# Fitting a nanobody to a Nocardia GntR regulator

The surface this nanobody covers is mostly helical, with charged side chains lying close to a nonpolar patch and a connecting loop. It belongs to a GntR family transcriptional regulator from Nocardia. Every structure and outcome here is computed, and no affinity has been measured.

Target sequence: MNARRGRTPLSERVYRSLQRDLAAGALVPTERLGEERLAETYGVSRTPVREALARLYADGLLERHADGLYPYRPRVDELGDLYELRIVLEARGIQRLQAPAAGLPEPLAATAPPRAPGPVTLPAPPGQPSGLPNTEAVRGELETWRRIRAHPPAPGAALITADEQFHTTLLHAAGNSALADALTTVHARVRPVRALDMPTPARIAAMADDHIAIAEQLLSRDFETALRTLLAHLTSSRAHVLTRARRALELTRLAQAVRE

Starting nanobody: QVQLQESGGGSVQAGGSLRLSCVASGSNSSFNVMDWYRQAPGKQRELVAGILRSGLEFYGDFVKGRFTISRDNAKNTVYLQMDSLKPEDTAVYYCAARLYEGGRYSDPYWGHGTQVTVSS

Backbone model:
């Protein structure tokens, strides 16, 4: 085994140390992360610092402003709004698969007490029959998430990307790539807070169980159950994201109080 | 057309190392998954390792940390670094892949296989 260059302990050490500090709220979101200052702090050259910062930025843990890189700062109200949009987009994908006759709103639904935003039921476009138009894509995702369930990975960017792909693939499979494109925009805006989240192995297994259940229900054409499973899954994901965002802000506040 | 070509097989003594390569040609599209399978005489093919488009890596239970899958995007190549090889690792190793484009998966593409022989 070659243990040399791609195995740079300095870059990895700086990355892990900064990652821990970001997760703990120890880096103030209003302070720029300068290469020279960090190189001095870690007793290294600027190269391993630059590499570590580039990785953290790609992970979504840093924000680029006009004058440089800063720690990501969650925006709790924005995240709540983004999850409402996510629910609308994703639920609509499953509703497209249900039947053209289900496209009209129910009169009782129009008079029901207010509740969380629900999916809008629309008739299927002409020339698109009911049912799942791309079952191979759903089977591919099912196979993937069964592998993840059997061998839960560590939390990180690769898991987040796999989760995003699951949800966008379902929208593509439902026959509306515009919904999938819109969801990709939501994913990009939520990804930074998810990069701060370090789910336990049990949470990763539960996520995989939900994805497997949704995929299996879609493949058996049980769209009503798939929609309920998806909504419960998204509601749980929203709760975790908002909790993590509030915790990140509280950790930053506590760290600033100690300094003063 | 997409073609997968394995290389890097050969004979090695137990405890040794080999590095398998799988070069994909005929498409610049992103592969959703690239897998290594192996098949010993009289046995079923079994998954050795896989790497997803997202970068997630998977390993068969028998690997127990001895193998590492990786990819080199510049060369359209996926590698399987096999260390601490045992005689029971003797098999033909196959590369397999599925393309992922616009939310669609291709059927699997398969390579021709490369022989790995581990002697006591």
């Amino acid at each position: 085994m070659n243990a040399r260059r791609g195995r740079t302990p300095l870059s990895e050490r700086v990355y892990r140390s900064l990652q821990r500090d970001l997760a703990a709220g120890a880096l103030v979101p209003t302070e720029r992360l300068g290469e020279e200052r960090l190189a001095e702090t870690y007793g290294v050259s600027r190269t391993p610092v630059r590499e570590a910062l580039a990785r953290l930025y790609a992970d979504g843990l840093l924000e680029r402003h006009a004058d440089g890189l800063y720690p990501y700062r969650p925006r709790v109200d924005e995240l709540g709004d983004l999850y409402e949009l996510r629910i609308v987009l994703e639920a609509r994908g499953i509703q497209r698969l249900q039947a053209p006759a289900a496209g009209l709103p129910e009169p009782l639904a129009a008079t029901a007490p207010p509740r969380a935003p629900g999916p809008v039921t629309l008739p299927a476009p002409p020339g698109q029959p009911s049912g799942l138009p791309n079952t191979e894509a759903v089977r591919g995702e099912l196979e993937t998430w069964r592998r993840i369930r059997a061998h839960p990975p560590a939390p990180g960017a690769a898991l987040i990307t796999a989760d995003e792909q699951f949800h966008t693939t379902l929208l593509h499979a439902a026959g509306n790539s515009a919904l999938a494109d819109a969801l990709t925009t939501v994913h990009a805006r939520v990804r930074p807070v998810r990069a701060l989240d370090m789910p336990t192995p049990a949470r990763i297994a539960a996520m995989a169980d939900d994805h497997i259940a949704i995929a299996e229900q879609l493949l058996s054409r049980d769209f009503e159950t798939a929609l309920r499973t998806l909504l419960a899954h998204l509601t749980s994901s929203r709760a975790h994201v908002l909790t993590r965002a509030r915790r990140a802000l509280e950790l930053t506040r506590l760290a600033q109080a100690v300094r003063e | 057309q997409v073609q997968l070509q394995e290389s890097g097989g050969g004979s090695v003594q137990a405890g040794g190392s080999l590095r398998l390569s799988c070069v994909a040609s005929g498409s610049n599209s992103s592969f959703n998954v690239m897998d290594w399978y192996r098949q010993a005489p009289g046995k079923q093919r079994e998954l050795v390792a896989g790497i997803l488009r997202s970068g997630l890596e998977f390993y068969g239970d028998f690997v127990k940390g001895r193998f590492t899958i990786s990819r080199d995007n510049a060369k359209n190549t996926v590698y399987l670094q096999m260390d601490s090889l045992k005689p029971e690792d003797t098999a033909v190793y196959y590369c397999a892949a599925r393309l992922y484009e616009g939310g669609r998966y291709s059927d699997p593409y398969w390579g021709h296989g490369t022989q790995v022989t581990v002697s006591s």

Numbering is sequential along each chain, rather than by an antibody scheme. At the start, binder D35 pairs with target R147, binder L56 and F58 lie around target I148, and binder N32, R53, Y100 and Y105 gather at target Q165. Each candidate makes replacements in the baseline, the best design so far, and is compared with it.

## 1. S29L

Is the S29L candidate a stronger binder than the baseline? Yes, it is predicted to be stronger.

Position 29, in CDR1, makes no lasting contact with the target as either serine or leucine, so the contacts do not explain the gain. S29L enters the baseline.

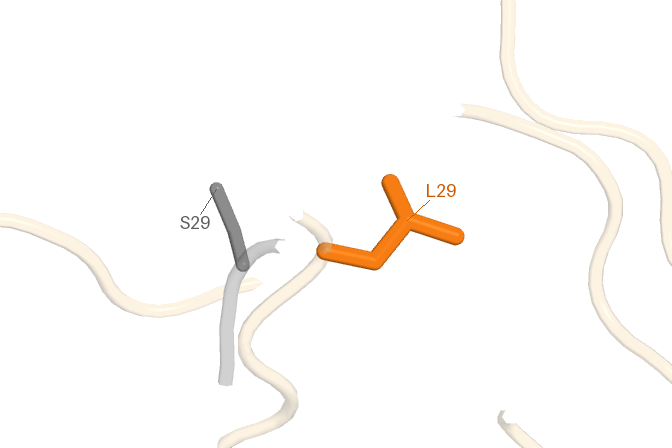
S29L, with no target residue near enough to draw; in the close-ups, old side chains are gray, new ones orange and target residues blue. In every panel, a dashed line is a polar contact in that particular model; the text counts only contacts that most of the models share.

## 2. F58P+Y59F+G102L

Following F58P+Y59F+G102L, how does the nanobody compare with the baseline? It is predicted to bind far worse.

In the baseline's CDR2, F58 rests against target R147, I148 and H151, and the backbone of Y59 hydrogen-bonds to H151. G102 in CDR3 grazes target H172. The candidate cannot be placed reliably on the target. Proline may distort CDR2 while removing a broad contact surface, but no replacement is tested alone. The baseline stands.

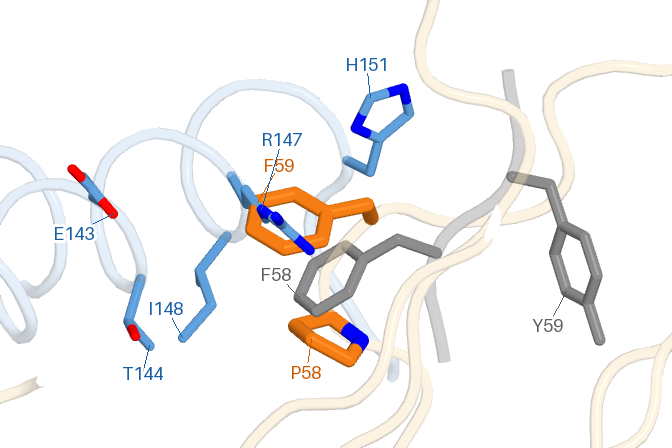
F58P+Y59F laid onto the earlier pose, near target R147, I148 and H151.

## 3. Y100R

Does Y100R increase binding, decrease it or leave it unchanged? The prediction is a large increase.

Y100 in CDR3 lies against target Q165 and T169, hydrogen-bonding to the latter. Arginine instead forms a salt bridge with target E141, hydrogen-bonds to the backbone of A137 and lies over G140. Its long, positive side chain appears well suited to this acidic stretch.

The whole nanobody shifts. Binder L47 gains contact with target H151, and binder R104 pairs with target E136. Hydrogen bonds are lost from binder N32 and R53 to target Q165, and from binder S54 to the target's A158 backbone. Y100R is carried forward.

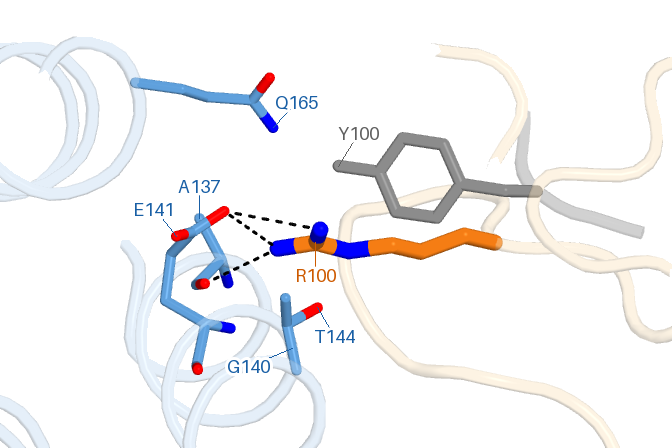
Y100R, with the old binder laid onto the new pose, near target A137, G140, E141 and Q165.

## 4. R98N

Is the R98N candidate a poorer binder than the baseline? Yes, it is predicted to be far poorer.

R98 in CDR3 forms a salt bridge with target E143, although it also sits near the positive target R147. With the shorter, neutral asparagine, no dependable binding arrangement emerges. The bridge is probably worth more than the nearby repulsion costs, and R98 stays.

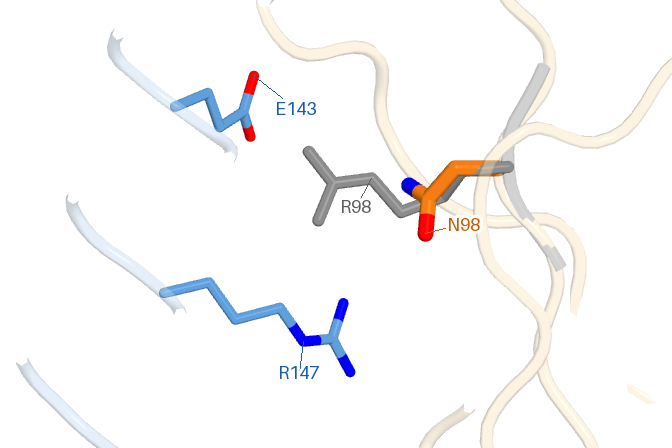
R98N laid onto the earlier pose, beside target E143 and R147.

## 5. L52F

How does L52F affect the nanobody? It is expected to underperform the baseline.

L52 in CDR2 only brushes target T144, whereas phenylalanine presses against both T144 and R147. The added contact does not explain the loss, though the ring might be crowded in these surroundings. The baseline keeps L52.

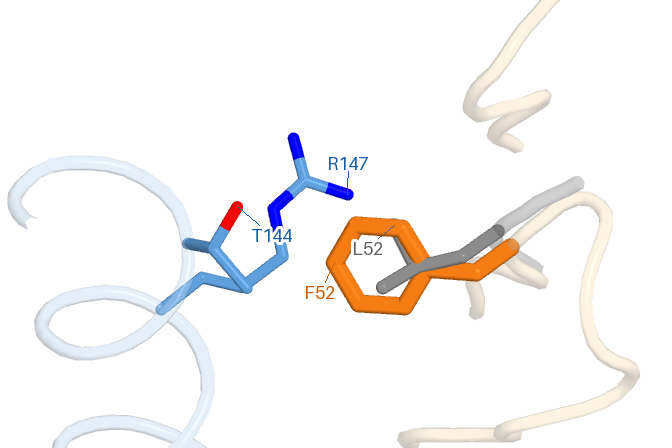
L52F beside target T144 and R147.

## 6. Y59P+R98K+G102E

Can Y59P+R98K+G102E be regarded as beneficial for engaging the target? No, it is predicted to be severely detrimental.

In the baseline, Y59 lightly touches target H151, R98 pairs with target E143, and G102 skims target N134, E136 and A137. The candidate's placement is uncertain. Proline restricts the backbone, lysine changes the geometry of the positive charge, and glutamate could repel E136. Any of these might contribute, and none is kept.

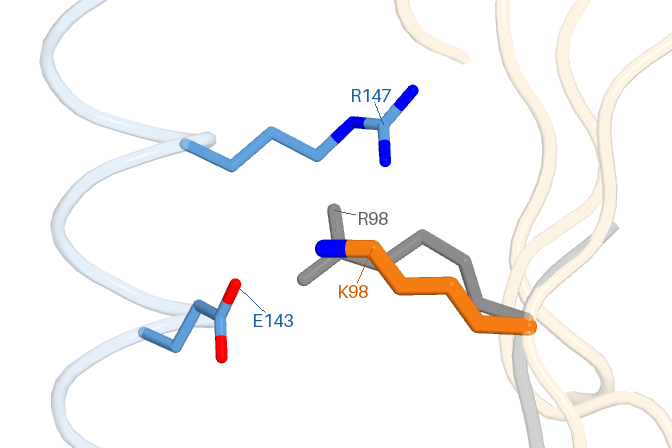
R98K laid onto the earlier pose, beside target E143 and R147.

## 7. F58L

Is the F58L candidate a stronger binder than the baseline? No, it is predicted to be much weaker.

Leucine keeps phenylalanine's contacts with target R147 and I148 but trades H151 for P153. The nanobody shifts, and binder R100 loses its contact with target G140. A smaller side chain in CDR2 thus seems to disturb the seating of CDR3. The baseline is unchanged.

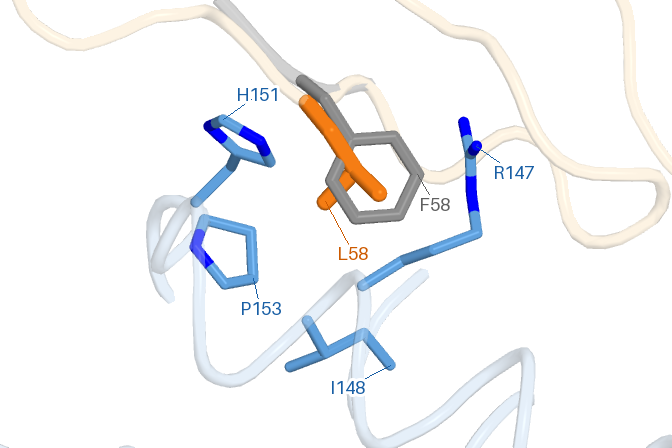
F58L among target R147, I148, H151 and P153.

## 8. L52F+F58L+S106T

Following L52F+F58L+S106T, how does the nanobody compare with the baseline? It is predicted to bind better.

F52 makes firm contact with target T144, which leucine only grazes. L58 lies against target R147, I148 and P153, giving up H151. Position 106 in CDR3 has no persistent target contact before or after.

L52F and F58L each lose ground alone. Perhaps shrinking one side chain makes room to enlarge the other, although S106T may also contribute. All three enter the baseline.

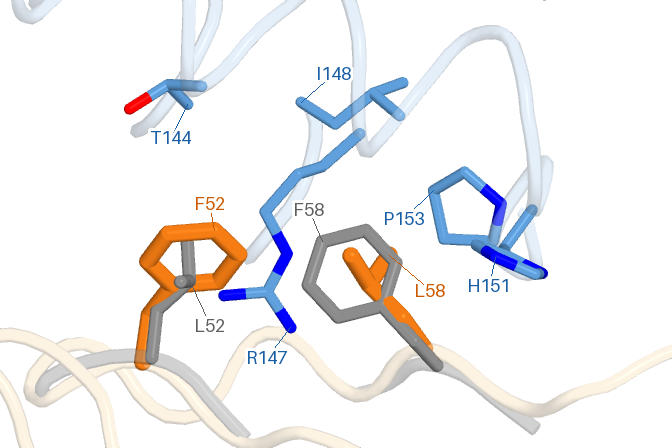
L52F+F58L near target T144, R147, I148, H151 and P153.

## 9. R100F

Does R100F increase binding, decrease it or leave it unchanged? A large decrease is predicted.

Phenylalanine can supply neither arginine's salt bridge to target E141 nor its hydrogen bond to the A137 backbone. No trustworthy model of the complex results, which suggests that nonpolar bulk is a poor substitute here. R100 remains.

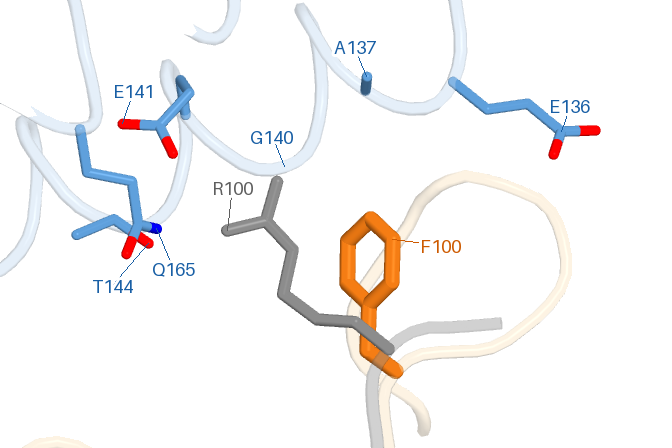
R100F near target E136, A137, G140 and E141.

## 10. R100K

Is the R100K candidate a poorer binder than the baseline? No, it is predicted to be about equivalent.

Lysine keeps the salt bridge with target E141 while losing the contacts with A137 and G140. A positive charge that reaches E141 therefore seems to be the main contribution of this position. With no clear gain, the baseline retains arginine.

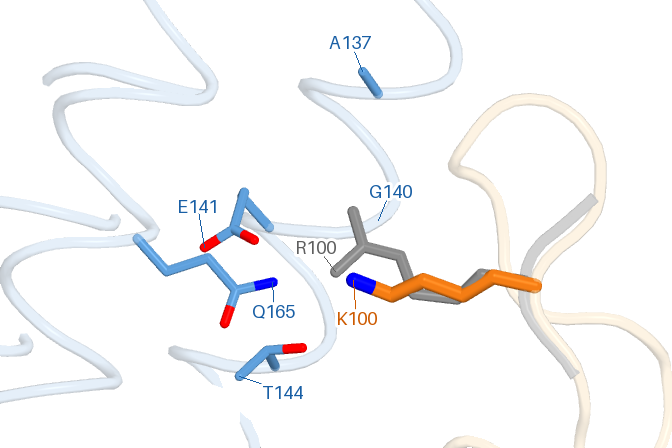
R100K near target A137, G140 and E141.

## 11. D35H

How does D35H affect the nanobody? It is expected to fall far below the baseline.

D35 in CDR1 forms a salt bridge with target R147. Histidine is bulkier and lacks the negative charge, and the candidate finds no convincing position on the target. Losing the charge pair is a likely cause, so aspartate looks valuable here. D35 stays.

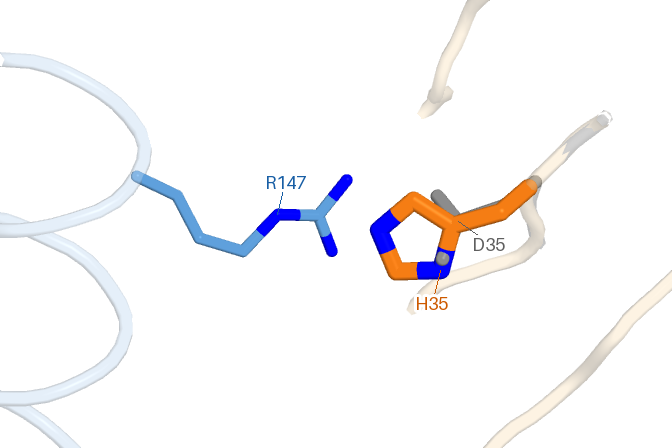
D35H laid onto the earlier pose, beside target R147.

## 12. R104N

Can R104N be regarded as beneficial for engaging the target? No, it is predicted to make little difference.

R104 in CDR3 lies against target E136 and forms a salt bridge with it, but is also close to the positive target R139. Asparagine touches both residues and hydrogen-bonds to E136 and the target's G140 backbone. These bonds, with relief from repulsion, may offset the lost bridge. The baseline keeps R104.

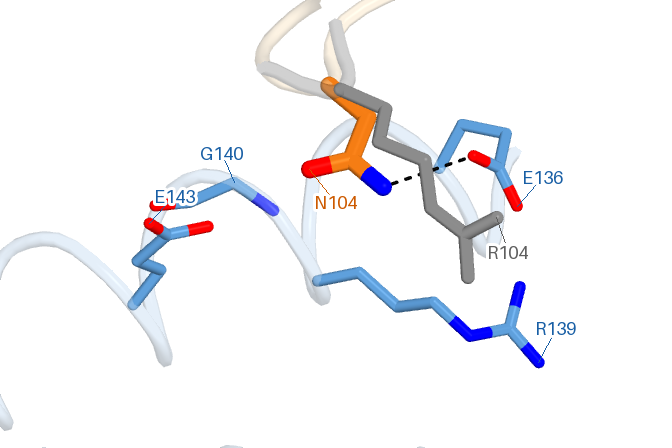
R104N near target E136, R139 and G140.

## 13. F52L

Is the F52L candidate a stronger binder than the baseline? No, it is predicted to be weaker.

Restoring leucine reduces the contact with target T144 to a light touch. This isolates position 52: phenylalanine is favored alongside L58 and T106, although it is disfavored alongside F58 and S106. F52 is retained.

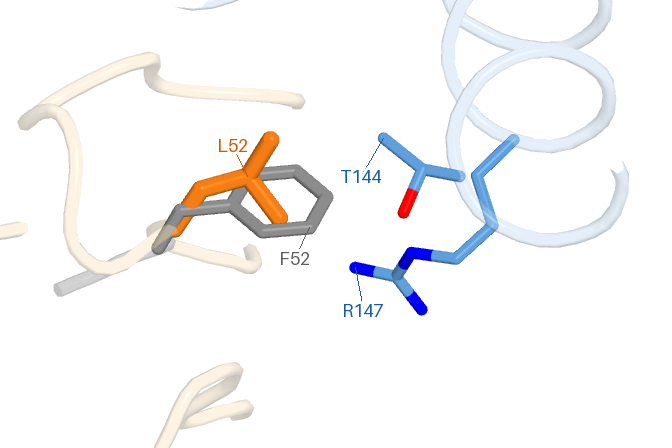
F52L beside target T144 and R147.

## 14. Y59F+R100E+Y105N

Following Y59F+R100E+Y105N, how does the nanobody compare with the baseline? It is predicted to bind worse.

F59 preserves the hydrogen bond to target H151, which uses the binder's backbone. E100 loses arginine's contacts with target A137, G140 and E141, plausibly through charge repulsion. Y105 in CDR3 covers target G140 and E143 and hydrogen-bonds to T144, while the smaller N105 only skims E143 and T144.

Binder R98 loses its bridge to target E143, but binder R104 forms one and also contacts G140, perhaps cushioning the loss. The separate effects are unresolved, and the baseline stands.

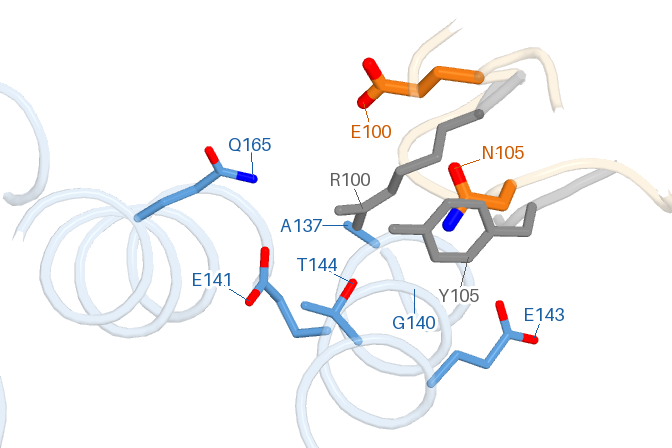
R100E+Y105N near target G140, E141, E143 and T144.

## 15. D35Q+L58I+R98Y

Does D35Q+L58I+R98Y increase binding, decrease it or leave it unchanged? It is predicted to decrease it sharply.

The replacements remove the charges that pair binder D35 with target R147 and binder R98 with target E143. They also move the branch point of the side chain facing target R147, I148 and P153. The candidate's position on the target is unresolved. Losing both bridges fits the earlier single replacements, while isoleucine's effect is unknown. None is carried forward.

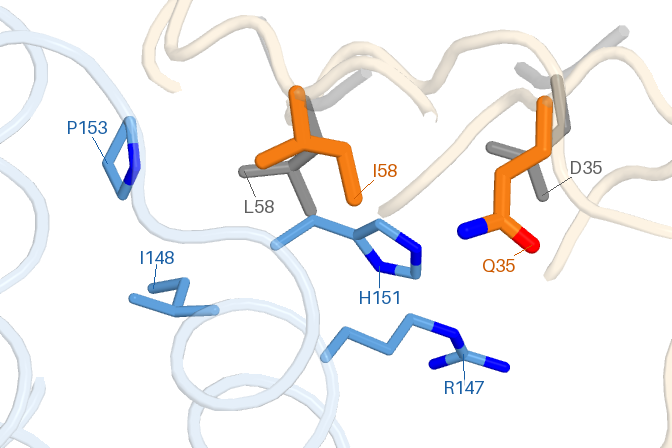
D35Q+L58I near target R147, I148, H151 and P153.

## 16. F52W+G103N+Y105M

Is the F52W+G103N+Y105M candidate a poorer binder than the baseline? Yes, it is predicted to be much poorer.

The baseline has F52 against target T144, G103 skirting target E136, A137 and G140, and Y105 over target G140 and E143 with a hydrogen bond to T144. The candidate yields no reliable arrangement. Tryptophan and asparagine may crowd their sites, and methionine lacks tyrosine's ring and hydroxyl, but the cause is not isolated. The baseline holds.

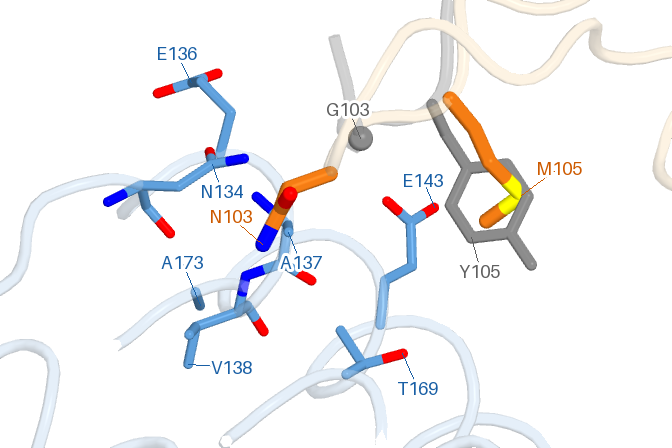
G103N+Y105M laid onto the earlier pose, near target E136, A137 and E143.

## What this target wants from a binder

The best design is candidate 8, carrying S29L+L52F+F58L+Y100R+S106T. It is predicted to bind far better than the starting nanobody, and its interface is modelled with confidence.

Final nanobody: QVQLQESGGGSVQAGGSLRLSCVASGSNLSFNVMDWYRQAPGKQRELVAGIFRSGLELYGDFVKGRFTISRDNAKNTVYLQMDSLKPEDTAVYYCAARLREGGRYTDPYWGHGTQVTVSS

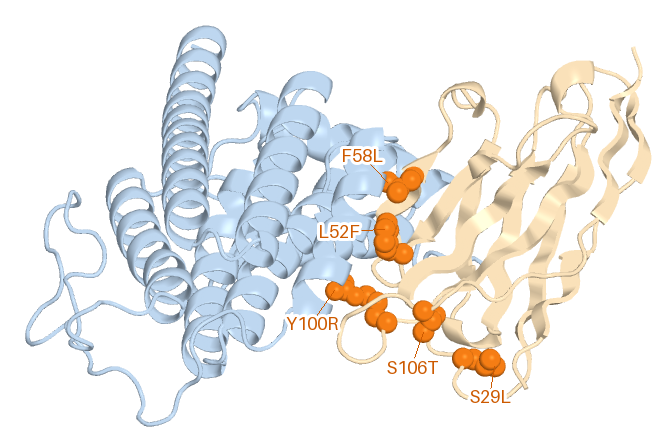
The final complex, with the target pale blue, the binder pale orange and side chains that differ from the start as orange spheres.

The predictions favor matching the charges along the target's helix: binder D35 opposite target R147, binder R98 opposite target E143, and arginine or lysine at binder position 100 opposite target E141. Position 104, facing target E136, accepts either arginine or neutral asparagine.

They also favor complementary sizes in CDR2, with F52 against target T144 and L58 against target R147, I148 and P153, in a design that includes T106. Binder L56 covers target I148, P153, A158 and L159, binder L47 and the Y59 backbone meet target H151, and binder E57 pairs with target R4. Binder Y105 spans target G140, E143 and T144. These supporting positions are not tested individually.

The predictions argue against removing the charges at binder positions 35, 98 and 100, or changing position 52 without considering 58. Proline in CDR2 and larger residues at G102 or G103 also call for caution, though they appear only in combination with other replacements.